Interviewer: A lone histidine sits among the helices at this site on the target, a DUF4168 domain-containing protein from Christiangramia. The design facing it is a 91-residue minibinder.

Target: MKNVVSSLLLILAMGIMPGNAQNTQMPQQQKVEVNDAELAKFAEAFQKMRLANQEAQQKMMQIIQEKGMELQRFNEVHQAQQNPDSDVKMTADEKEKYKEIVAEFQALQPSFQKRMEDIISESGLTVDRYQELAMALRSDQELQQRLKDILQK

Starting binder: SKVKELLKSLVKWIRFREGFLVVEEILAPDDEKEKLKKILKDFASKAEKSLEEVEKAIEEGDDDAEEAINSAFLFLFYDFFRDLFDFQNNQ

Folding the sequences together gives this model.
Amino acid sequence: MKNVVSSLLLILAMGIMPGNAQNTQMPQQQKVEVNDAELAKFAEAFQKMRLANQEAQQKMMQIIQEKGMELQRFNEVHQAQQNPDSDVKMTADEKEKYKEIVAEFQALQPSFQKRMEDIISESGLTVDRYQELAMALRSDQELQQRLKDILQK
Amino acid sequence: SKVKELLKSLVKWIRFREGFLVVEEILAPDDEKEKLKKILKDFASKAEKSLEEVEKAIEEGDDDAEEAINSAFLFLFYDFFRDLFDFQNNQ
């Protein structure tokens, strides 16, 4: 149990948070060496992930519609679940629809995660290497420009 | 344990989504970068709050921990795709 707390704190200390929050942190990530072939694999994986994210967005909107809840109302109810100060009230019908939508989203999540990992592996990268490259891009302008050159062709 | 495996999956999922948003921000036109920086900041804030709730739930037992982890997945999963959808439709 206490090792879980240490893992959570490690995530925060590694600067996974937005880039502006890291302007006072000492760099703890070493410069990453990557050749053009490997960066092209990263670019391919990213483009496929972008398409997969669009498909997931469409599927989630479809699920909300098929269960019969207005998108704006779903967003209002969903936000209320994370905000204890919210005074949003649900009818019995809305509670049932929201529960069914949530169950569908929960069922979707593991297969979507597997799809993302498969995209990375099929592009020729390990998941850890993909993540390492993504993090290195935050502070390596030459790497950013190389990635842009690949993707803009 | 099941809780440990679920927590590893949640952390990996969070890192994937943050990494994706970082690359999107790098590639975005200059006049769109501030929107993506805000999306990334909001996602990271929600992830931090969710991990704090998981941390508390772990002290209450495995059933509470599993529920908190699954709830974190749900909220972060939907919010991530909603925010990307809104960004893409405003381009």

What surrounds that histidine?

Designer: Target H78 lies beside a hydrophobic patch containing M60, F74 and F105, which the binder's third helix covers. Its first helix runs past target F46, F112 and Q113. All structures and binding changes here are computed, not measured.

Interviewer: Consider R15K/I58R. Binder R15 grazes target Q131, and I58 rests on target M1. Does it raise, lower, or preserve binding?

Designer: It is predicted to preserve it. K15 meets target L8, while R58 only brushes M1, perhaps an even trade. We keep the starting design.

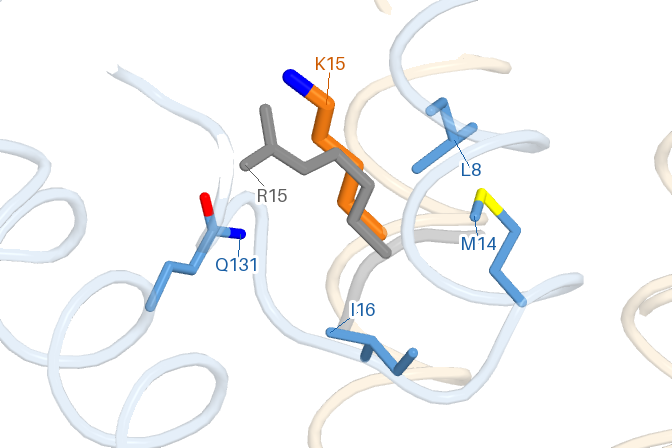
R15K near target L8 and Q131, with the old side chain gray, the new one orange and target residues blue. In every panel, a dashed line is a polar contact in that particular model; only those that persist from model to model count as bonds in the text.

Interviewer: Binder E55 lies against target V5, and L84 skims target N53 and Q57. Would you expect E55G/L84Y to destabilise the complex?

Designer: No, predicted stability stays about the same. G55 hardly reaches V5 and Y84 just grazes target R50, so both positions seem peripheral. Neither mutation is kept.

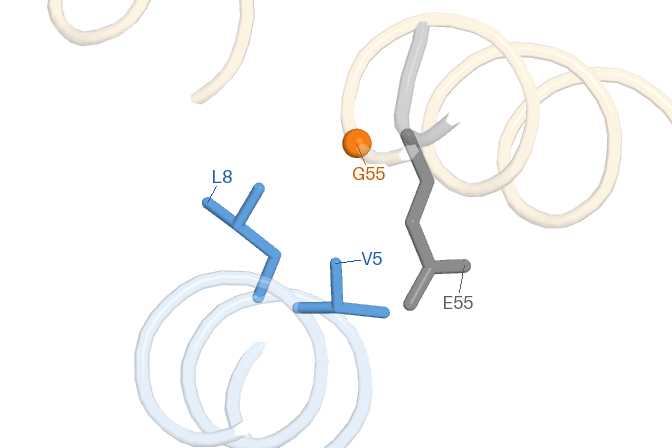
E55G beside target V5 and L8.

Interviewer: Binder F16 sits against target M116, I120 and Q131. What is the expected affinity change for F16L, paired with L84F at that light contact?

Designer: A predicted increase, making this the best design so far. L16 touches its neighbours only lightly, and F84 has no lasting contact. However, binder S9 gains hydrogen bonds to target Q113, and binder W13 reaches target F112. A smaller residue at 16 may let the helix settle, though neither mutation is tested alone.

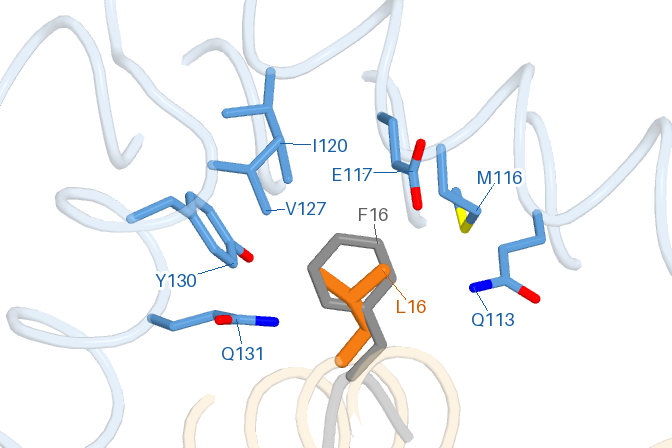
F16L among target M116, I120 and Q131.

Interviewer: Binder F20 contacts target F46, M49, R50 and N53. Binder Y78 fills the patch by the histidine and hydrogen-bonds to target N75. What does F20Y/Y78F do to binding?

Designer: It lowers it, by prediction. Y20 keeps the same partners, but F78 loses the hydrogen bond and retains only target H78 and F105. The missing hydroxyl is the likelier cause, as it may hold the ring in place.

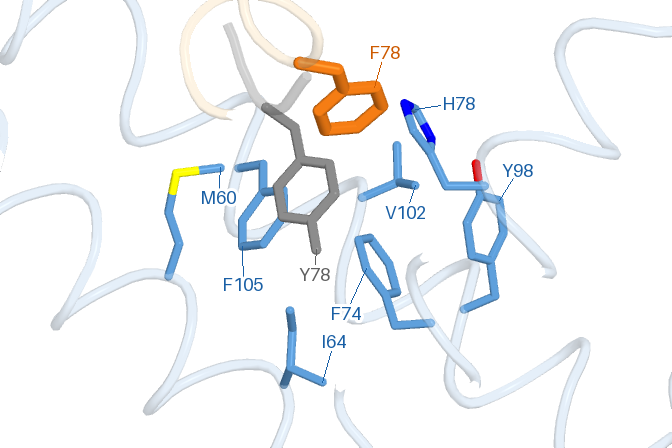
Y78F with target M60, F74, H78 and F105.

Interviewer: Would F20Y destabilise the complex if paired with E18L instead? Binder E18 leans on target I16.

Designer: No, stability is predicted to hold, and the pair is not adopted. L18 lets go of I16, while Y20 again keeps its partners. That strengthens the suspicion against Y78F.

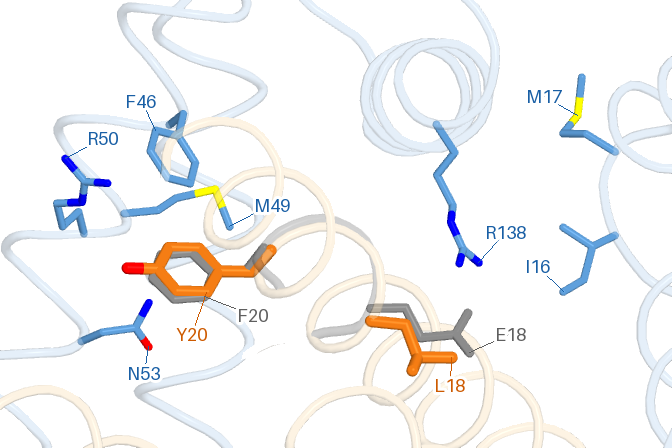
F20Y and E18L with target I16, F46 and R50.

Interviewer: What affinity change is expected for F20A/F75Y? Binder F20 has that broad contact around target F46, and F75 touches target Q82.

Designer: A predicted decrease. Y75 still meets Q82, but A20 scarcely reaches F46. Alanine probably leaves bare the surface that a ring covers.

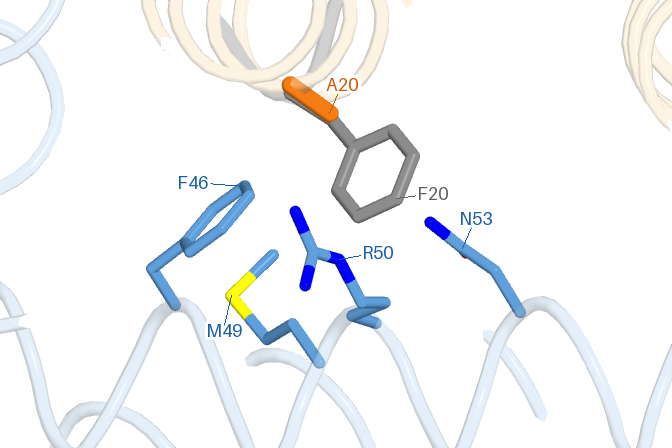
F20A facing target F46, M49, R50 and N53.

Interviewer: Consider S9T/K12Y. Binder S9 hydrogen-bonds to target Q113, and K12 lightly touches target Q113, E117, V127 and Q131. Does binding rise, fall or hold?

Designer: It is predicted to fall. Y12 settles against E117 and V127, but T9 loses Q113, and binder W13 leaves target F112. Threonine retains a hydroxyl, yet its branch may not fit here.

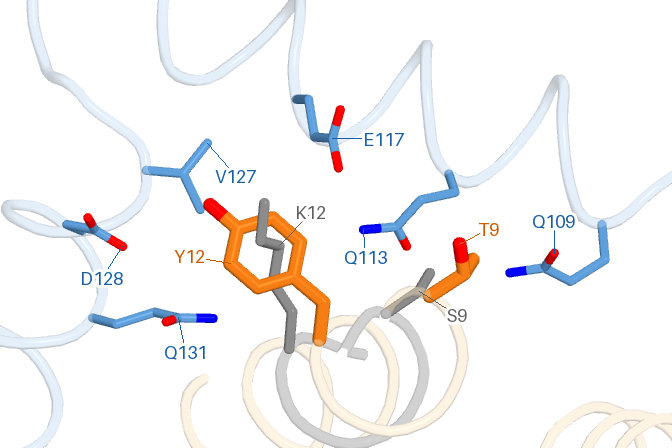
K12Y and S9T near target Q113, E117 and V127.

Interviewer: Binder R17 hydrogen-bonds to target N53, and L51 contacts target L12. Would you expect R17K/L51V to destabilise the complex?

Designer: No, the modelled stability hardly moves. Lysine still donates a hydrogen bond to N53 and valine still reaches L12, although binder S9 loses part of its bonding to target Q113. The best design so far stands.

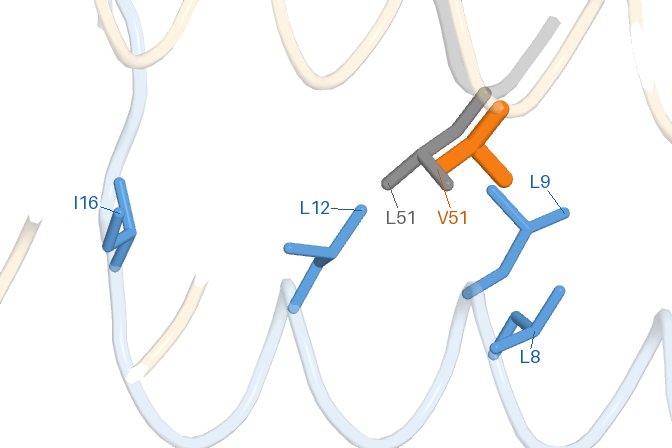
L51V near target L9 and L12.

Interviewer: Binder L16 brushes target M116 and E117, while F77 nestles among target M60, L108, Q109 and F112. What is the expected affinity change for L16K/F77M?

Designer: A decrease is predicted, even though K16 forms a salt bridge with E117. M77 trades L108 for target F105, and the binder's hold on target Q113 loosens. A charge beside hydrophobic residues or the loss of a rigid ring could be responsible.

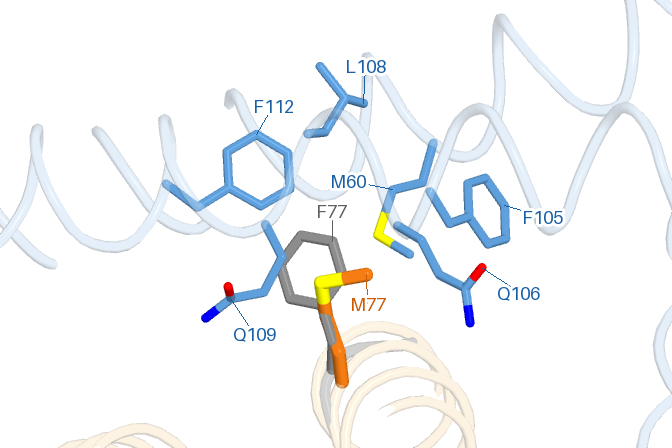
F77M among target M60, F105, L108 and F112.

Interviewer: Take V23I/F75Y, with binder V23 against target F42 and F46, and F75 against target Q82. Does it raise, lower, or preserve binding?

Designer: It preserves predicted binding and is not carried forward. Both residues keep their partners, so there seems to be room for the extra carbon and hydroxyl. This also points to F20A as the cause of the earlier drop.

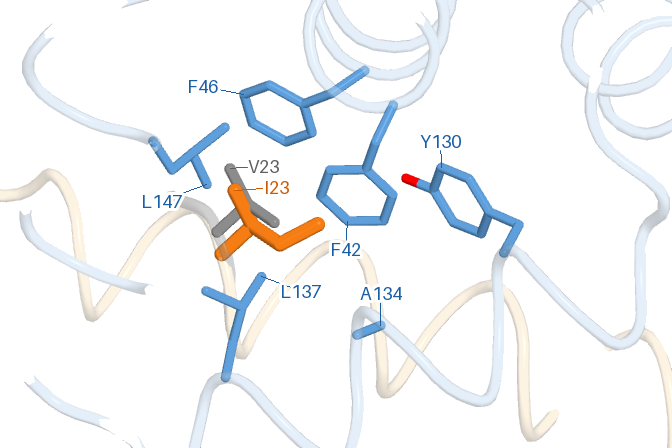
V23I beside target F42 and F46.

Interviewer: Would E18P/E48P destabilise the complex? Binder E18 touches target I16, and E48 has no stable partner.

Designer: Yes, severely, in the prediction. P18 keeps I16 and P48 reaches target L9, but the binder shifts, and its S9 and W13 lose their contacts with target Q113. Proline lacks the amide hydrogen a helix needs, so it probably distorts these helices.

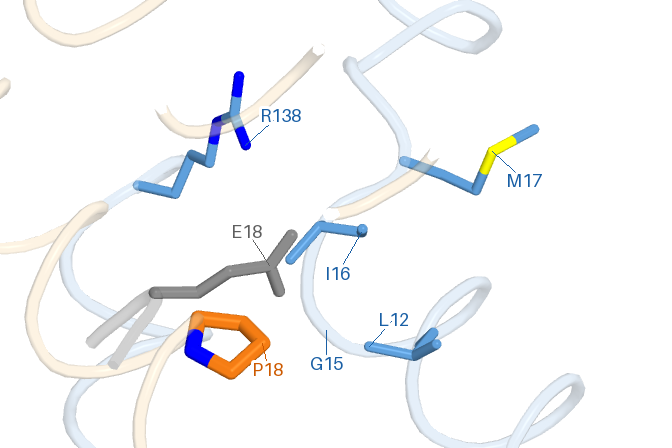
E18P near target L12 and I16.

Interviewer: Binder S9 and D79 hydrogen-bond to target Q113 and H78, respectively. What affinity change do you expect from S9H/D79Q?

Designer: A predicted decrease. H9 finds no steady partner, and Q79 merely brushes H78. Either loss could matter, but histidine, like threonine, may be too bulky to replace serine.

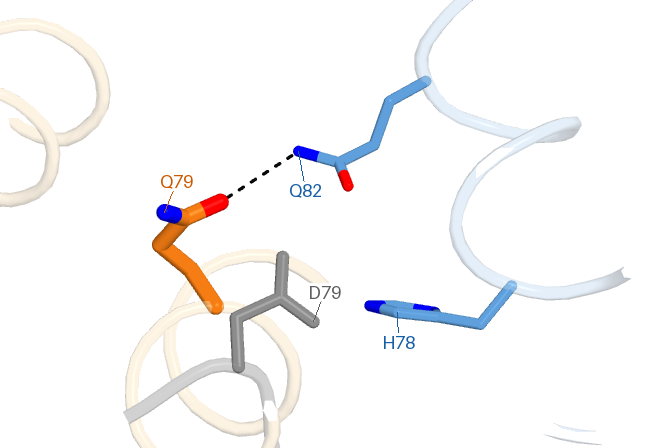
D79Q beside target H78 and Q82.

Interviewer: Consider L16M/D79L, changing the binder's light contact near target M116 and its hydrogen bond to target H78. Which way does binding go?

Designer: Down, according to the prediction. M16 lies more fully against target M116, E117, I120 and V127, but L79 makes no lasting contact, and binder S9 loses target Q113. Like phenylalanine and lysine, methionine at 16 may prop the helix away, though D79L clouds that inference.

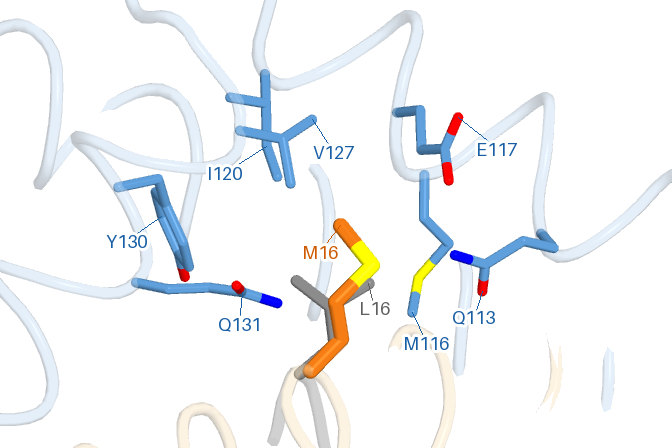
L16M among target M116, E117, I120 and V127.

Interviewer: Binder W13 rests on target F112 and Q113, and F20 on the surface around target F46. Would you expect W13F/F20Y to destabilise the complex?

Designer: No, it is predicted to be stabilised, and this becomes the best design so far. F13 adds target Q109 and M116, binder L16 closes onto M116, and Y20 keeps its partners. Since F20Y brings no gain in earlier pairings, the smaller ring at 13 plausibly fits better. The bond from binder D79 to target H78 disappears, so it seems dispensable.

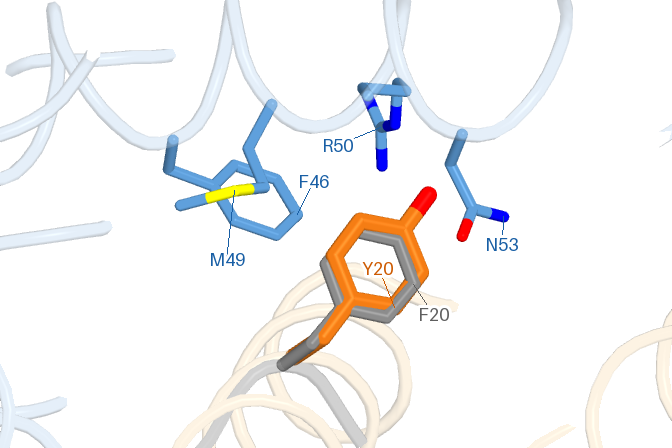
F20Y against target F46, M49, R50 and N53.

Interviewer: What is the expected affinity change for F73L/Y78F? Binder F73 meets target Q109, and Y78 still fills its patch, bonded to target N75.

Designer: A predicted decrease. L73 keeps Q109, but F78 loses target N75, M60 and I64, and the binder moves. Both variants carrying Y78F fare worse, again suggesting that the hydroxyl matters.

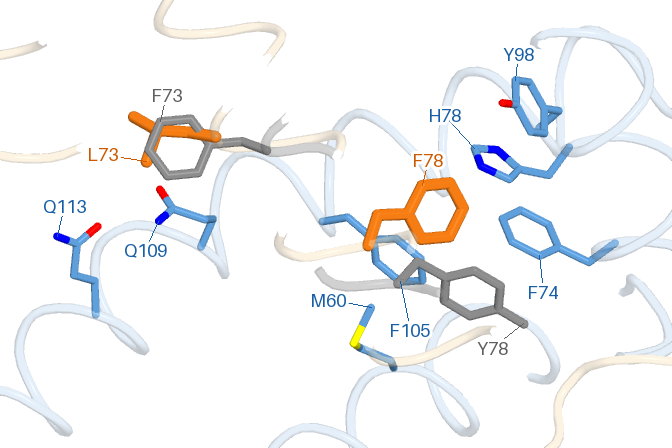
Y78F and F73L with target M60, H78, F105 and Q109.

Interviewer: Consider F13R/V23M. Binder F13 sits among target Q109, F112, Q113 and M116, and V23 against target F42 and F46. Does it raise, lower, or preserve binding?

Designer: It lowers predicted binding sharply. M23 additionally reaches target L137 and L147. R13 hydrogen-bonds to Q109 but abandons F112 and M116, and binder S9 loses Q113. Arginine probably suits that hydrophobic surface poorly, though crowding by methionine may contribute.

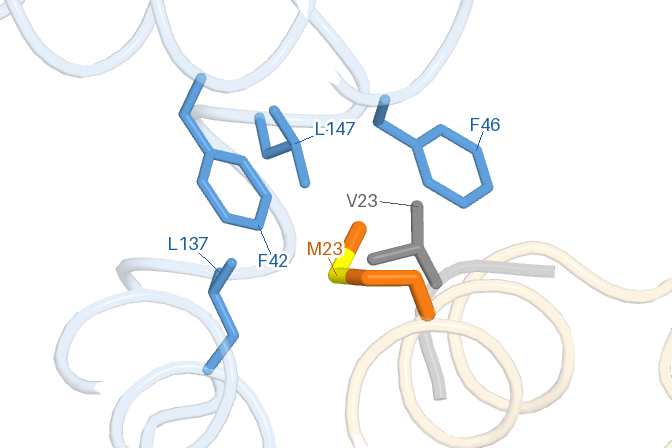
V23M among target F42, F46, L137 and L147.

Interviewer: Which design is best overall?

Designer: The one carrying W13F/F16L/F20Y/L84F. It is predicted to bind far better than the starting design, with a confidently modelled interface.

Final binder: SKVKELLKSLVKFIRLREGYLVVEEILAPDDEKEKLKKILKDFASKAEKSLEEVEKAIEEGDDDAEEAINSAFLFLFYDFFRDFFDFQNNQ

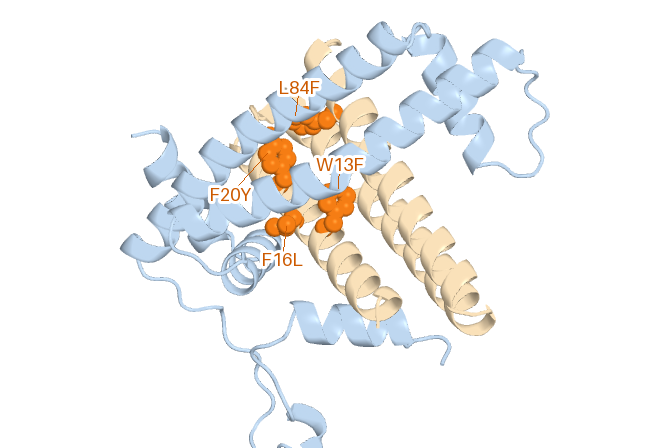
The final complex, with the target pale blue, the binder pale orange and side chains that differ from the start as orange spheres.

Interviewer: So what does this target want from a binder?

Designer: The predictions favor aromatic rings on its hydrophobic patches: phenylalanine at binder 13 against target F112 and M116, phenylalanine or tyrosine at 20 against target F46, and tyrosine at 78, bonded to target N75. Binder F77 and F81 cover target M60 and F112, though F81 is never varied. Compact residues suit the rest of the first helix: serine at 9 for target Q113, leucine at 16, and valine or isoleucine at 23.

Since the mutations come in pairs, individual roles are inferred. With that caution, the predictions argue against helical prolines, bulk at 9, charge at 13, longer side chains at 16, alanine at 20 and removing the hydroxyl at 78.